# A nanobody against a B box-type domain, change by change

Our target is a B box-type domain-containing protein from the Bacteroidota/Chlorobiota group, possibly just one domain of the full protein.

Here is its sequence: MLIDGTEAHCKNHSTKAGVGVCIICAEPVCDSCAVRRKGRTFCPEHGNVHVEREWALVYESSDISDAELAKEVLTEAGFTVVGRDFTPIGYVWDGAGDSAFSRSNLNKRAKIFVHLQEYDPATEALNEWAAGK

And here is our starting binder, a nanobody: EVQLVESGGGQVETGGSLRLSCQASGSWDDIFVMAWFRQRPGKEREFVATILLYLPITTYGSSVKGRFTISRDNAKSTVYLQMNSLKPEDTAVYYCYAETDENPSWGQGTQVTVSS

A model of the two together, with the target as the first chain:
């Protein structure tokens, strides 16, 4: 069960000057807590979340089957989900035709994004799914 | 680029109500969170309320919870702060804030004065 996001660090710093709110959870942040990256404001708990505009990266895996299951878990839970790099294993031909297997596409990990404010509940849903596997 | 303009401030008696408005200009779709902060006389600026623009979640500072309500009207690119049961301690300059894809934006503030 998640708290509504008001307790983690803003309660402890309610007497400090407010410099913004976290783009992920909307927690108010003081100058001691704020993490700024590329013009965006984060709280310490979300400071390393990878974001692209309104999307936050919540899961990635080199196992495409596992990533497809994670995507289904989130979709069935009602999250707005965007997948990237779900390319199946491909081929690279070296001119001699001696390998049907390409390693260049294997270096990409399937990635799953949700809307910024869905990051925490989506992460929790994935943690519960992973614990029951 | 997003610019914010607050309105609705003024003088009101203890126990009264006011509604503040914050109208955003520029790209509303680039705004992900909006909030109200205030600065009381002699105090540092403090958090009042936030509203998430994707989820129906609002958050309030402890001193205003139960008395203030933050809401939005996407068609008007506007966020409101309904302030009820006002106390002299609520006297402050109220600032609108937006967290966006770029740098955050602040309004210039609107004064609220609650008289005894």
């Amino acid at each position: 069960m998640l708290i509504d996001g008001t307790e983690a660090h803003c309660k402890n710093h309610s007497t400090k000057a407010g410099v913004g709110v976290c783009i992920i959870c909307a927690e108010p942040v003081c100058d001691s807590c704020a993490v700024r990256r590329k013009g965006r404001t984060f709280c310490p708990e979300h400071g390393n979340v990878h974001v692209e505009r309104e999307w936050a990266l919540v899961y990635e895996s080199s196992d495409i089957s596992d990533a497809e299951l994670a995507k289904e878990v989130l979709t069935e839970a009602g999250f707005t989900v965007v997948g990237r790099d779900f390319t199946p294993i491909g081929y690279v031909w070296d001119g001699a035709g001696d390998s049907a297997f390409s390693r260049s596409n294997l270096n990409k990990r399937a990635k799953i994004f949700v809307h910024l404010q869905e990051y925490d509940p989506a992460t929790e849903a994935l943690n519960e799914w992973a614990a029951g596997k | 680029e997003v610019q914010l303009v607050e309105s609705g401030g003024g003088q009101v008696e203890t126990g009264g109500s006011l509604r503040l408005s914050c109208q955003a200009s520029g790209s509303w779709d680039d705004i992900f969170v909006m909030a109200w902060f205030r600065q009381r006389p002699g105090k540092e600026r403090e958090f009042v309320a936030t509203i998430l623009l994707y989820l129906p979640i609002t958050t309030y500072g402890s001193s205003v919870k139960g008395r203030f309500t933050i809401s939005r009207d996407n068609a008007k690119s506007t966020v409101y702060l309904q302030m009820n049961s006002l106390k002299p301690e609520d006297t402050a300059v109220y600032y609108c804030y937006a967290e966006t894809d770029e740098n955050p934006s602040w309004g210039q503030g609107t004064q609220v004065t609650v008289s005894s």

We number residues sequentially along each chain, without an antibody numbering scheme. The site on the target takes in a strand through V19, G20 and V21, the nearby I23, C25, A26 and P28, a charged region around R40 and R53, and H115 with the helical L116, Q117 and E118.

Every structure and binding outcome you will meet comes from computer prediction, and none has been measured. Each candidate makes one or more changes to the best binder so far, which we call the working design.

## Y54V, Y97W and D101E

The short version for Y54V, Y97W and D101E: likely worse binding. In CDR2, V54 keeps the tyrosine's contact with target H115 and adds target E54. In CDR3, W97 still covers target G20 and V21 but loses the hydrogen bond to the V21 backbone. Binder D101 forms salt bridges with target R40 and R53, whereas the longer E101 only grazes them. Either loss could matter, and we keep the starting design.

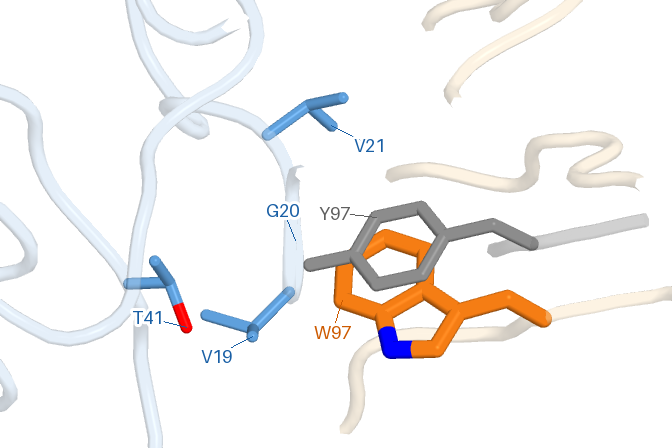
Y97W beside target V19, G20, V21 and T41, with the old side chain gray, the new one orange and the target's residues blue. Dashes in these pictures mark polar contacts in a single prediction; a bond that most other predictions lack is treated as absent in the text.

## D101L and P104E

In the event of D101L and P104E, affinity for the target will probably decrease. Binder L101 keeps a backbone hydrogen bond to target R40 and rests against R53, but has no charge for salt bridges. Binder D30 also loses its bridge to R53. Replacing the peripheral CDR3 proline with E104 brings a new bridge to target R36, apparently not enough to compensate. Neither change is kept.

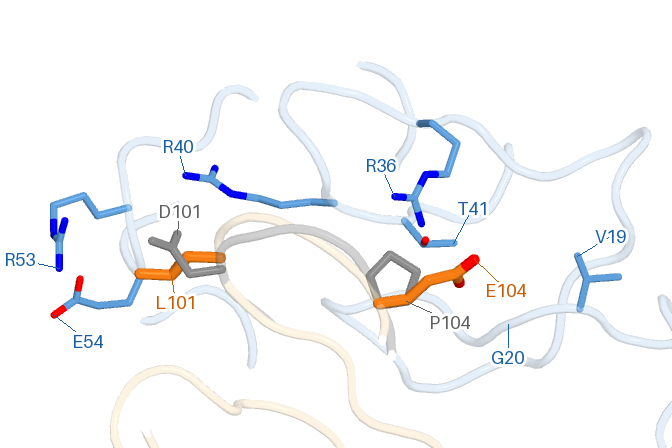
D101L and P104E, with target residues including R36, R40 and R53.

## Y54F and D101L

The Y54F, D101L variant is predicted to be a stronger binder than the working design. Without the hydroxyl, binder F54 lies against target Q117 and E118 as well as H115, and its backbone hydrogen-bonds to Q117. The backbone of binder L55 does so too.

Notice that L101 gives up the same salt bridges as before, so they seem dispensable. The different outcome points to its partner change, although neither is tested alone. We carry both forward.

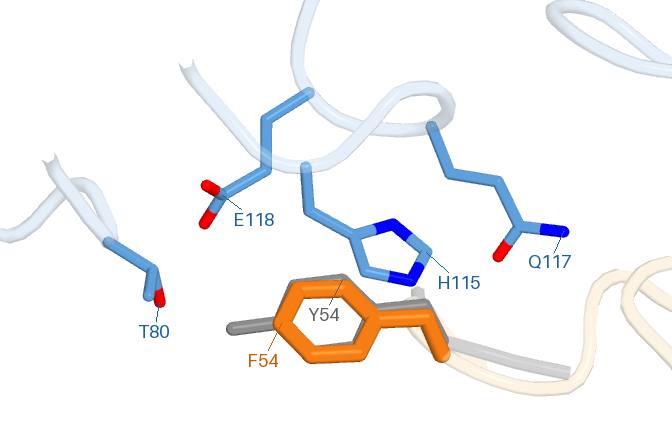
Y54F beside target T80, H115, Q117 and E118.

## F54H, L55W and E99D

With F54H, L55W and E99D, predicted affinity falls. The more polar H54 has no lasting contact where phenylalanine met target H115, Q117 and E118. Binder W55 reaches H115 and E118 but loses the backbone bond to Q117. In CDR3, D99 keeps the hydrogen bonds to target T41 and trades contact with I23 for R40 and a salt bridge to R36. The loosened CDR2 is a plausible cause, and we discard all three.

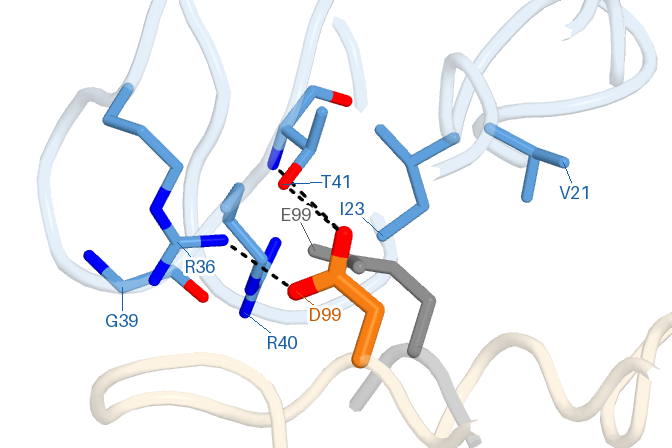
E99D among target V21, I23, R36, G39, R40 and T41.

## F32L, L55I and E99A

Once F32L, L55I and E99A are considered, binding is expected to increase relative to the working design. In CDR1, L32 lets go of target E54 but still fits against I23 and L116 and keeps the backbone bond to Q117. Binder I55 adds side-chain contact with Q117, and binder L101 now reaches target E54.

A99 surrenders the hydrogen bonds to target T41. Perhaps they never repaid the cost of pulling a glutamate out of water, but we cannot divide the credit. All three changes join the working design.

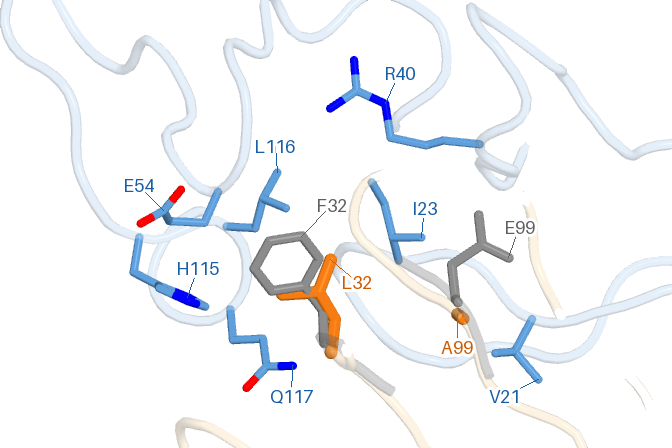
F32L and E99A, with target residues including V21, I23, L116 and Q117.

## L53S, Y97R and L101I

The short version for L53S, Y97R and L101I: likely far worse binding. The variant cannot be placed reliably on the target, so we have only the old contacts. Binder L53 hardly meets target Q117, L101 lies against target R53 and E54, and Y97 covers target G20 and V21. A charge on that last, nonpolar patch is a reasonable suspect. We keep none of these.

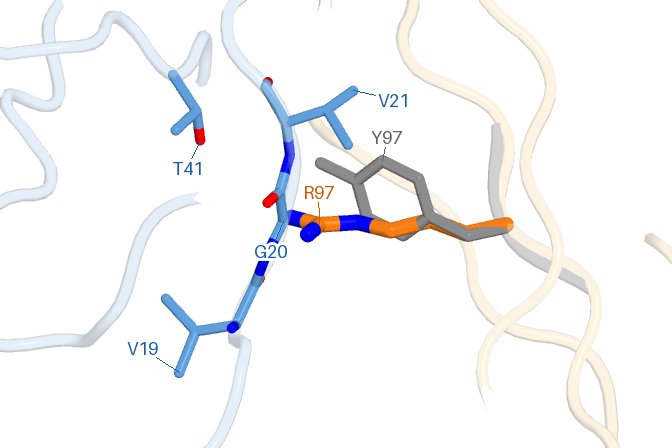
Y97R laid onto the working design's pose, near target V19, G20, V21 and T41.

## L32V and L101S

In the event of L32V and L101S, affinity will probably decrease. Binder V32 has the same partners as leucine: target I23, L116 and Q117. Binder S101 stays beside target R53 and makes a backbone bond to R40, but loses target E54. Both side chains are smaller and may bury less surface, so the leucines stay.

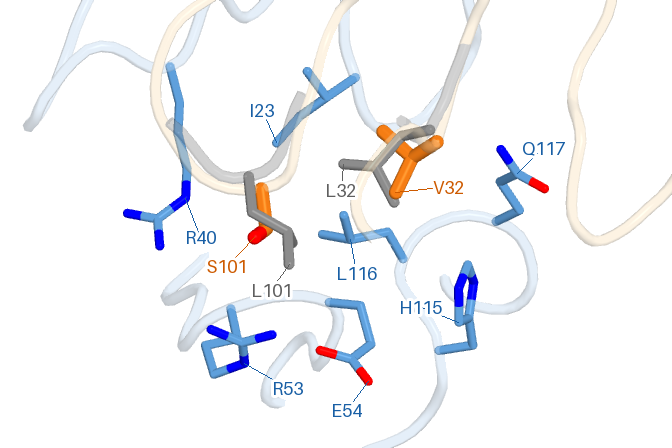
L32V and L101S, with target residues including I23, R40, R53, E54 and L116.

## I55N and Y97F

The I55N, Y97F variant is expected to be a weaker binder than the working design. Binder N55 holds the backbone bond to target Q117 but loses isoleucine's packing against Q117 and E118. F97 covers target G20 and V21 just as tyrosine does. The visible loss is at binder position 55, though the missing hydroxyl may also count. We take neither change.

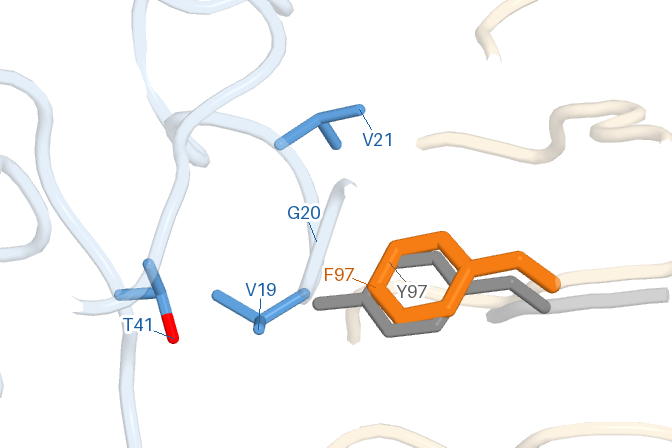
Y97F beside target V19, G20, V21 and T41.

## A35I

With A35I, predicted affinity falls sharply. This CDR1 alanine only skims target V21, and isoleucine does make real contact there. But the nanobody shifts: its V33 comes away from V21, and its framework F37 leaves target G18 and G20. There seems to be no room for the larger side chain, and we keep alanine.

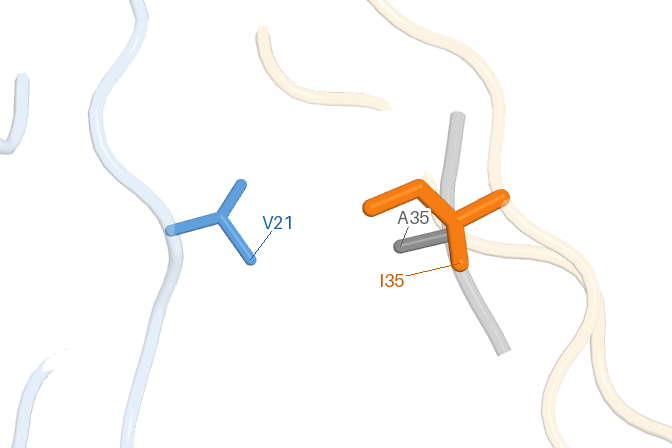
A35I next to target V21.

## Y97V

Once Y97V is considered, binding is expected to decrease steeply relative to the working design. Tyrosine reaches target G20 and V21, while valine holds no consistent contact, and a restored salt bridge from binder D30 to target R53 does not make up for that. Valine is nonpolar but probably too short. Because this change comes alone, we learn that position 97 itself matters, and tyrosine stays.

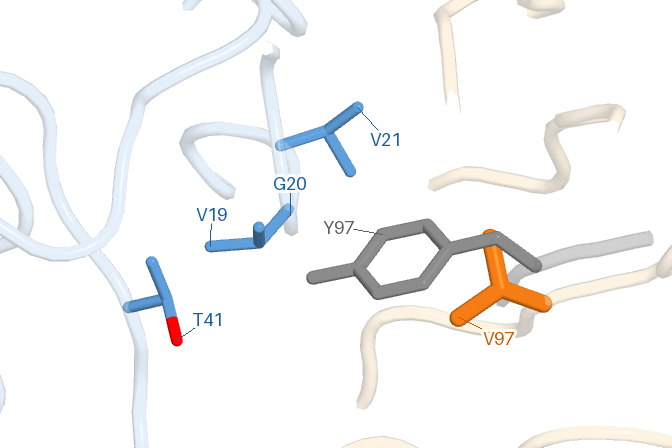
Y97V beside target V19, G20, V21 and T41.

## L52W, Y97H and L101R

The short version for L52W, Y97H and L101R: likely much worse binding. In CDR2, W52 extends leucine's contacts with target A26 and Q117 to I24, C25 and L116. But the pose moves, and binder L32 and F54 lose their backbone bonds to Q117. Binder H97 keeps target G20 but loses V21, and R101 puts a positive charge close to target R53. Crowding, lost packing and repulsion could all contribute, and the working design stands.

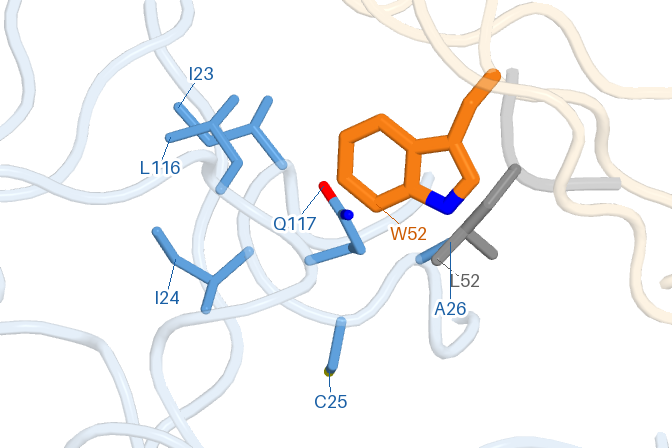
L52W among target I23, I24, C25, A26, L116 and Q117.

## Y97L

In the event of Y97L, affinity will probably stay about where it is. Leucine reaches both target G20 and V21, as tyrosine does, although binder F37 slips off G20. Compare that with valine: a slightly longer nonpolar side chain seems sufficient, even without a ring. With no clear gain, we retain Y97.

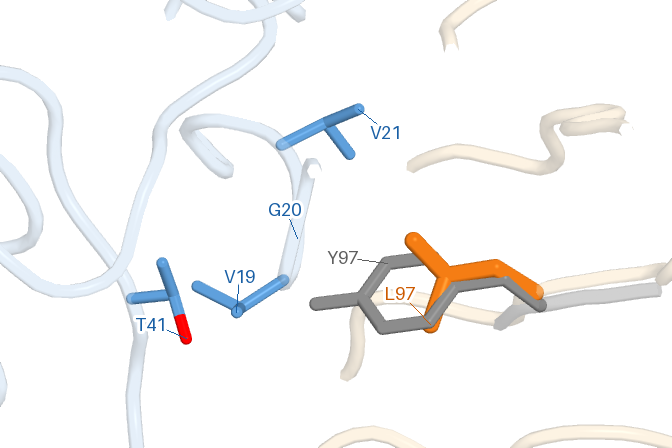
Y97L beside target V19, G20, V21 and T41.

## A35I and F54H

The A35I, F54H variant is predicted to be a far weaker binder than the working design. No dependable arrangement of the complex emerges. A35I, beside target V21, is already costly alone, and F54H removes the ring that lies against target H115, Q117 and E118. We cannot tell how much the histidine adds to the loss, and we drop both.

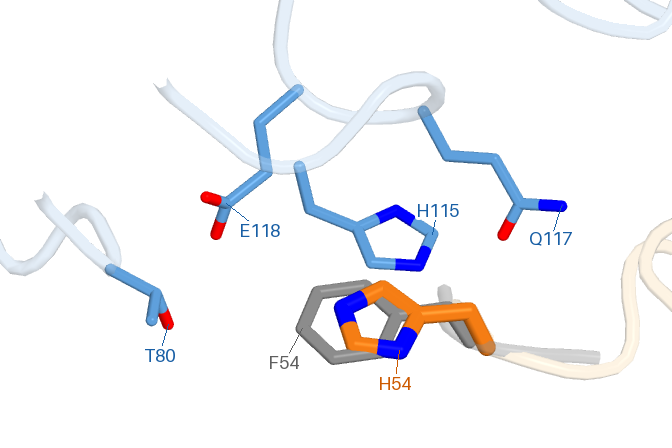
F54H laid onto the working design's pose, near target T80, H115, Q117 and E118.

## Y97D

With Y97D, predicted affinity drops a long way, and the nanobody finds no convincing placement. Aspartate is short and charged, replacing a ring that covers target G20 and V21. It probably lacks both the reach and the nonpolar surface this spot needs. Tyrosine remains.

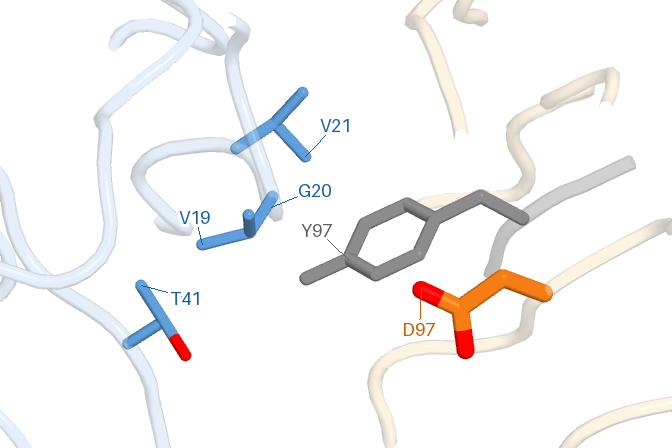
Y97D beside target V19, G20, V21 and T41.

## E102Q

Once E102Q is considered, binding is expected to stay roughly level with the working design. This CDR3 residue only brushes target G39 and R40, whether it is glutamate or glutamine. Its charge seems to contribute little despite the nearby arginine, and we leave it as E102.

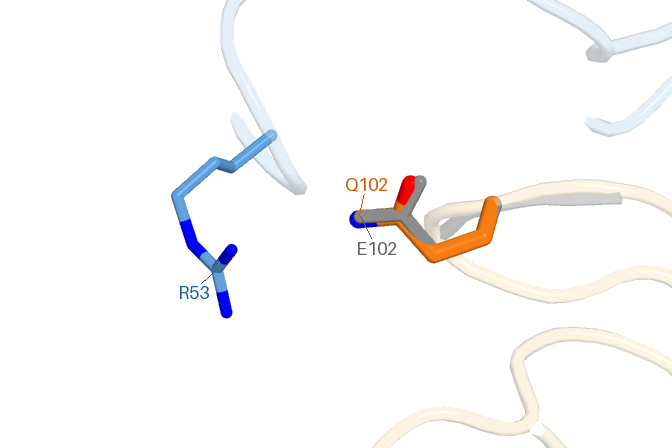
E102Q shown with target R53.

## L52Y

The short version for L52Y: likely worse binding. Binder Y52 keeps leucine's contacts with target A26 and Q117, adds C25, and hydrogen-bonds to the backbone of I24, C25 and A26. That sounds like a gain, so the contacts do not explain the result. A rigid ring may fit awkwardly here, or burying its hydroxyl may be costly. We do not adopt it.

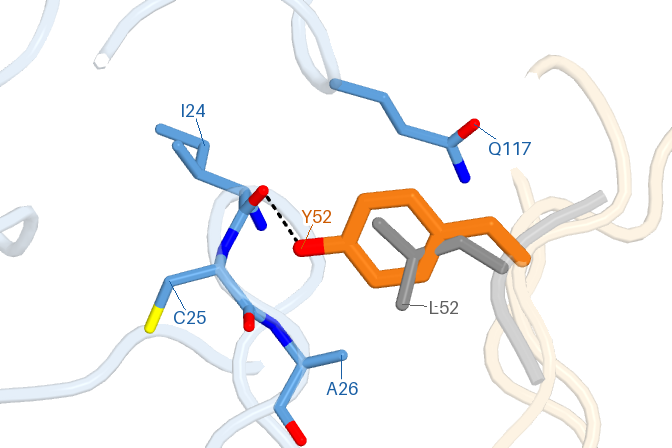
L52Y beside target I24, C25, A26 and Q117.

## L52M

In the event of L52M, affinity will probably increase. Binder M52 also adds target C25 to the contacts with A26 and Q117, but with a slim, flexible, nonpolar side chain that may settle in more easily than a ring. The gain comes even though framework E44 leaves target A17 and framework R45 loses a backbone-to-backbone bond with target G18. We carry M52 forward.

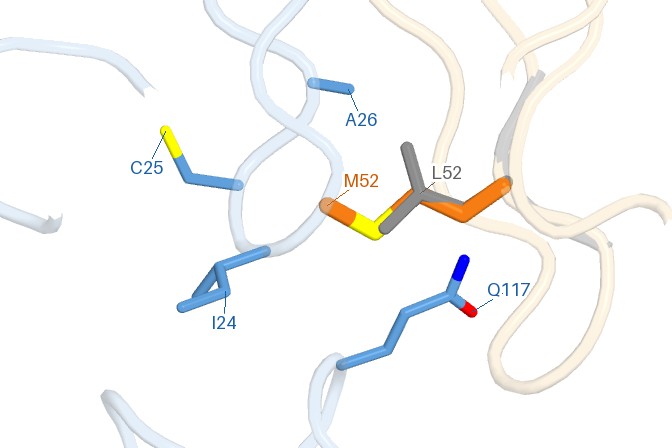
L52M beside target I24, C25, A26 and Q117.

## E102S

The E102S variant is predicted to bind about as well as the working design. Like glutamate, the small serine stays at the fringe of target G39 and R40. Neither size nor charge seems to matter much here, and E102 stays.

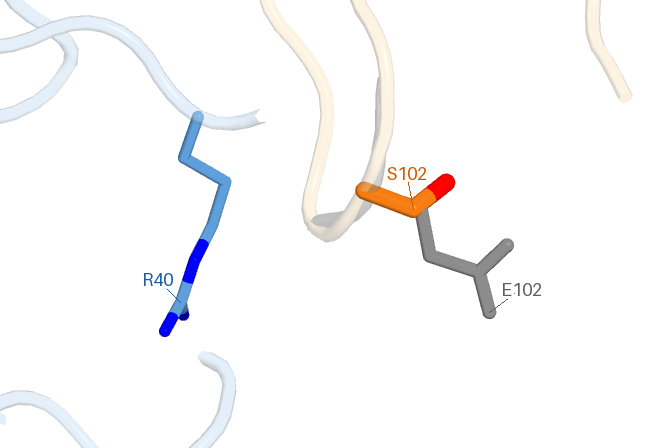
E102S shown with target R40.

## The best design

Our best design carries F32L, L52M, Y54F, L55I, E99A and D101L. It is predicted to bind far better than the starting nanobody, and its interface is modelled with confidence.

Here is its sequence: EVQLVESGGGQVETGGSLRLSCQASGSWDDILVMAWFRQRPGKEREFVATIMLFIPITTYGSSVKGRFTISRDNAKSTVYLQMNSLKPEDTAVYYCYAATLENPSWGQGTQVTVSS

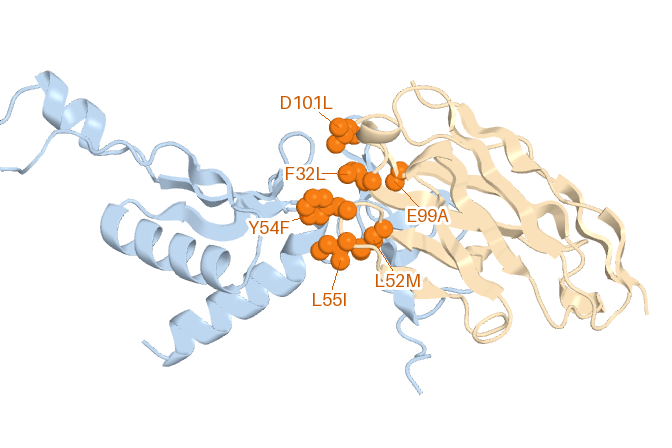
The whole final complex, with the target pale blue, the binder pale orange and the side chains that differ from the start as orange spheres.

## What this target wants from a binder

The predictions favor close, largely nonpolar packing in two regions. At target G20 and V21, binder position 97 needs a nonpolar side chain with enough reach. Tyrosine serves, hydrogen-bonding to the V21 backbone in the final model, and leucine does about as well. Binder V33 and F37 share this surface, and position 35 is best left small.

Around target Q117, the favored design hydrogen-bonds through the backbones of binder L32, F54 and I55. Their hydrophobic side chains lie against target I23 and L116, or along H115, Q117 and E118, although these choices are only tested in combinations. At binder position 52, beside target C25 and A26, a single change shows a predicted preference for flexible methionine.

The charged region appears to ask less. The best design has leucine at binder position 101 and alanine at 99, with no salt bridges, and position 102 tolerates both substitutions tried.

Finally, the predictions argue against short or charged side chains at binder position 97, added bulk at 35, large rings at 52 and, more tentatively, polar replacements at 54 and 55. An extra contact is no guarantee of better predicted binding, especially when it displaces the rest of the nanobody.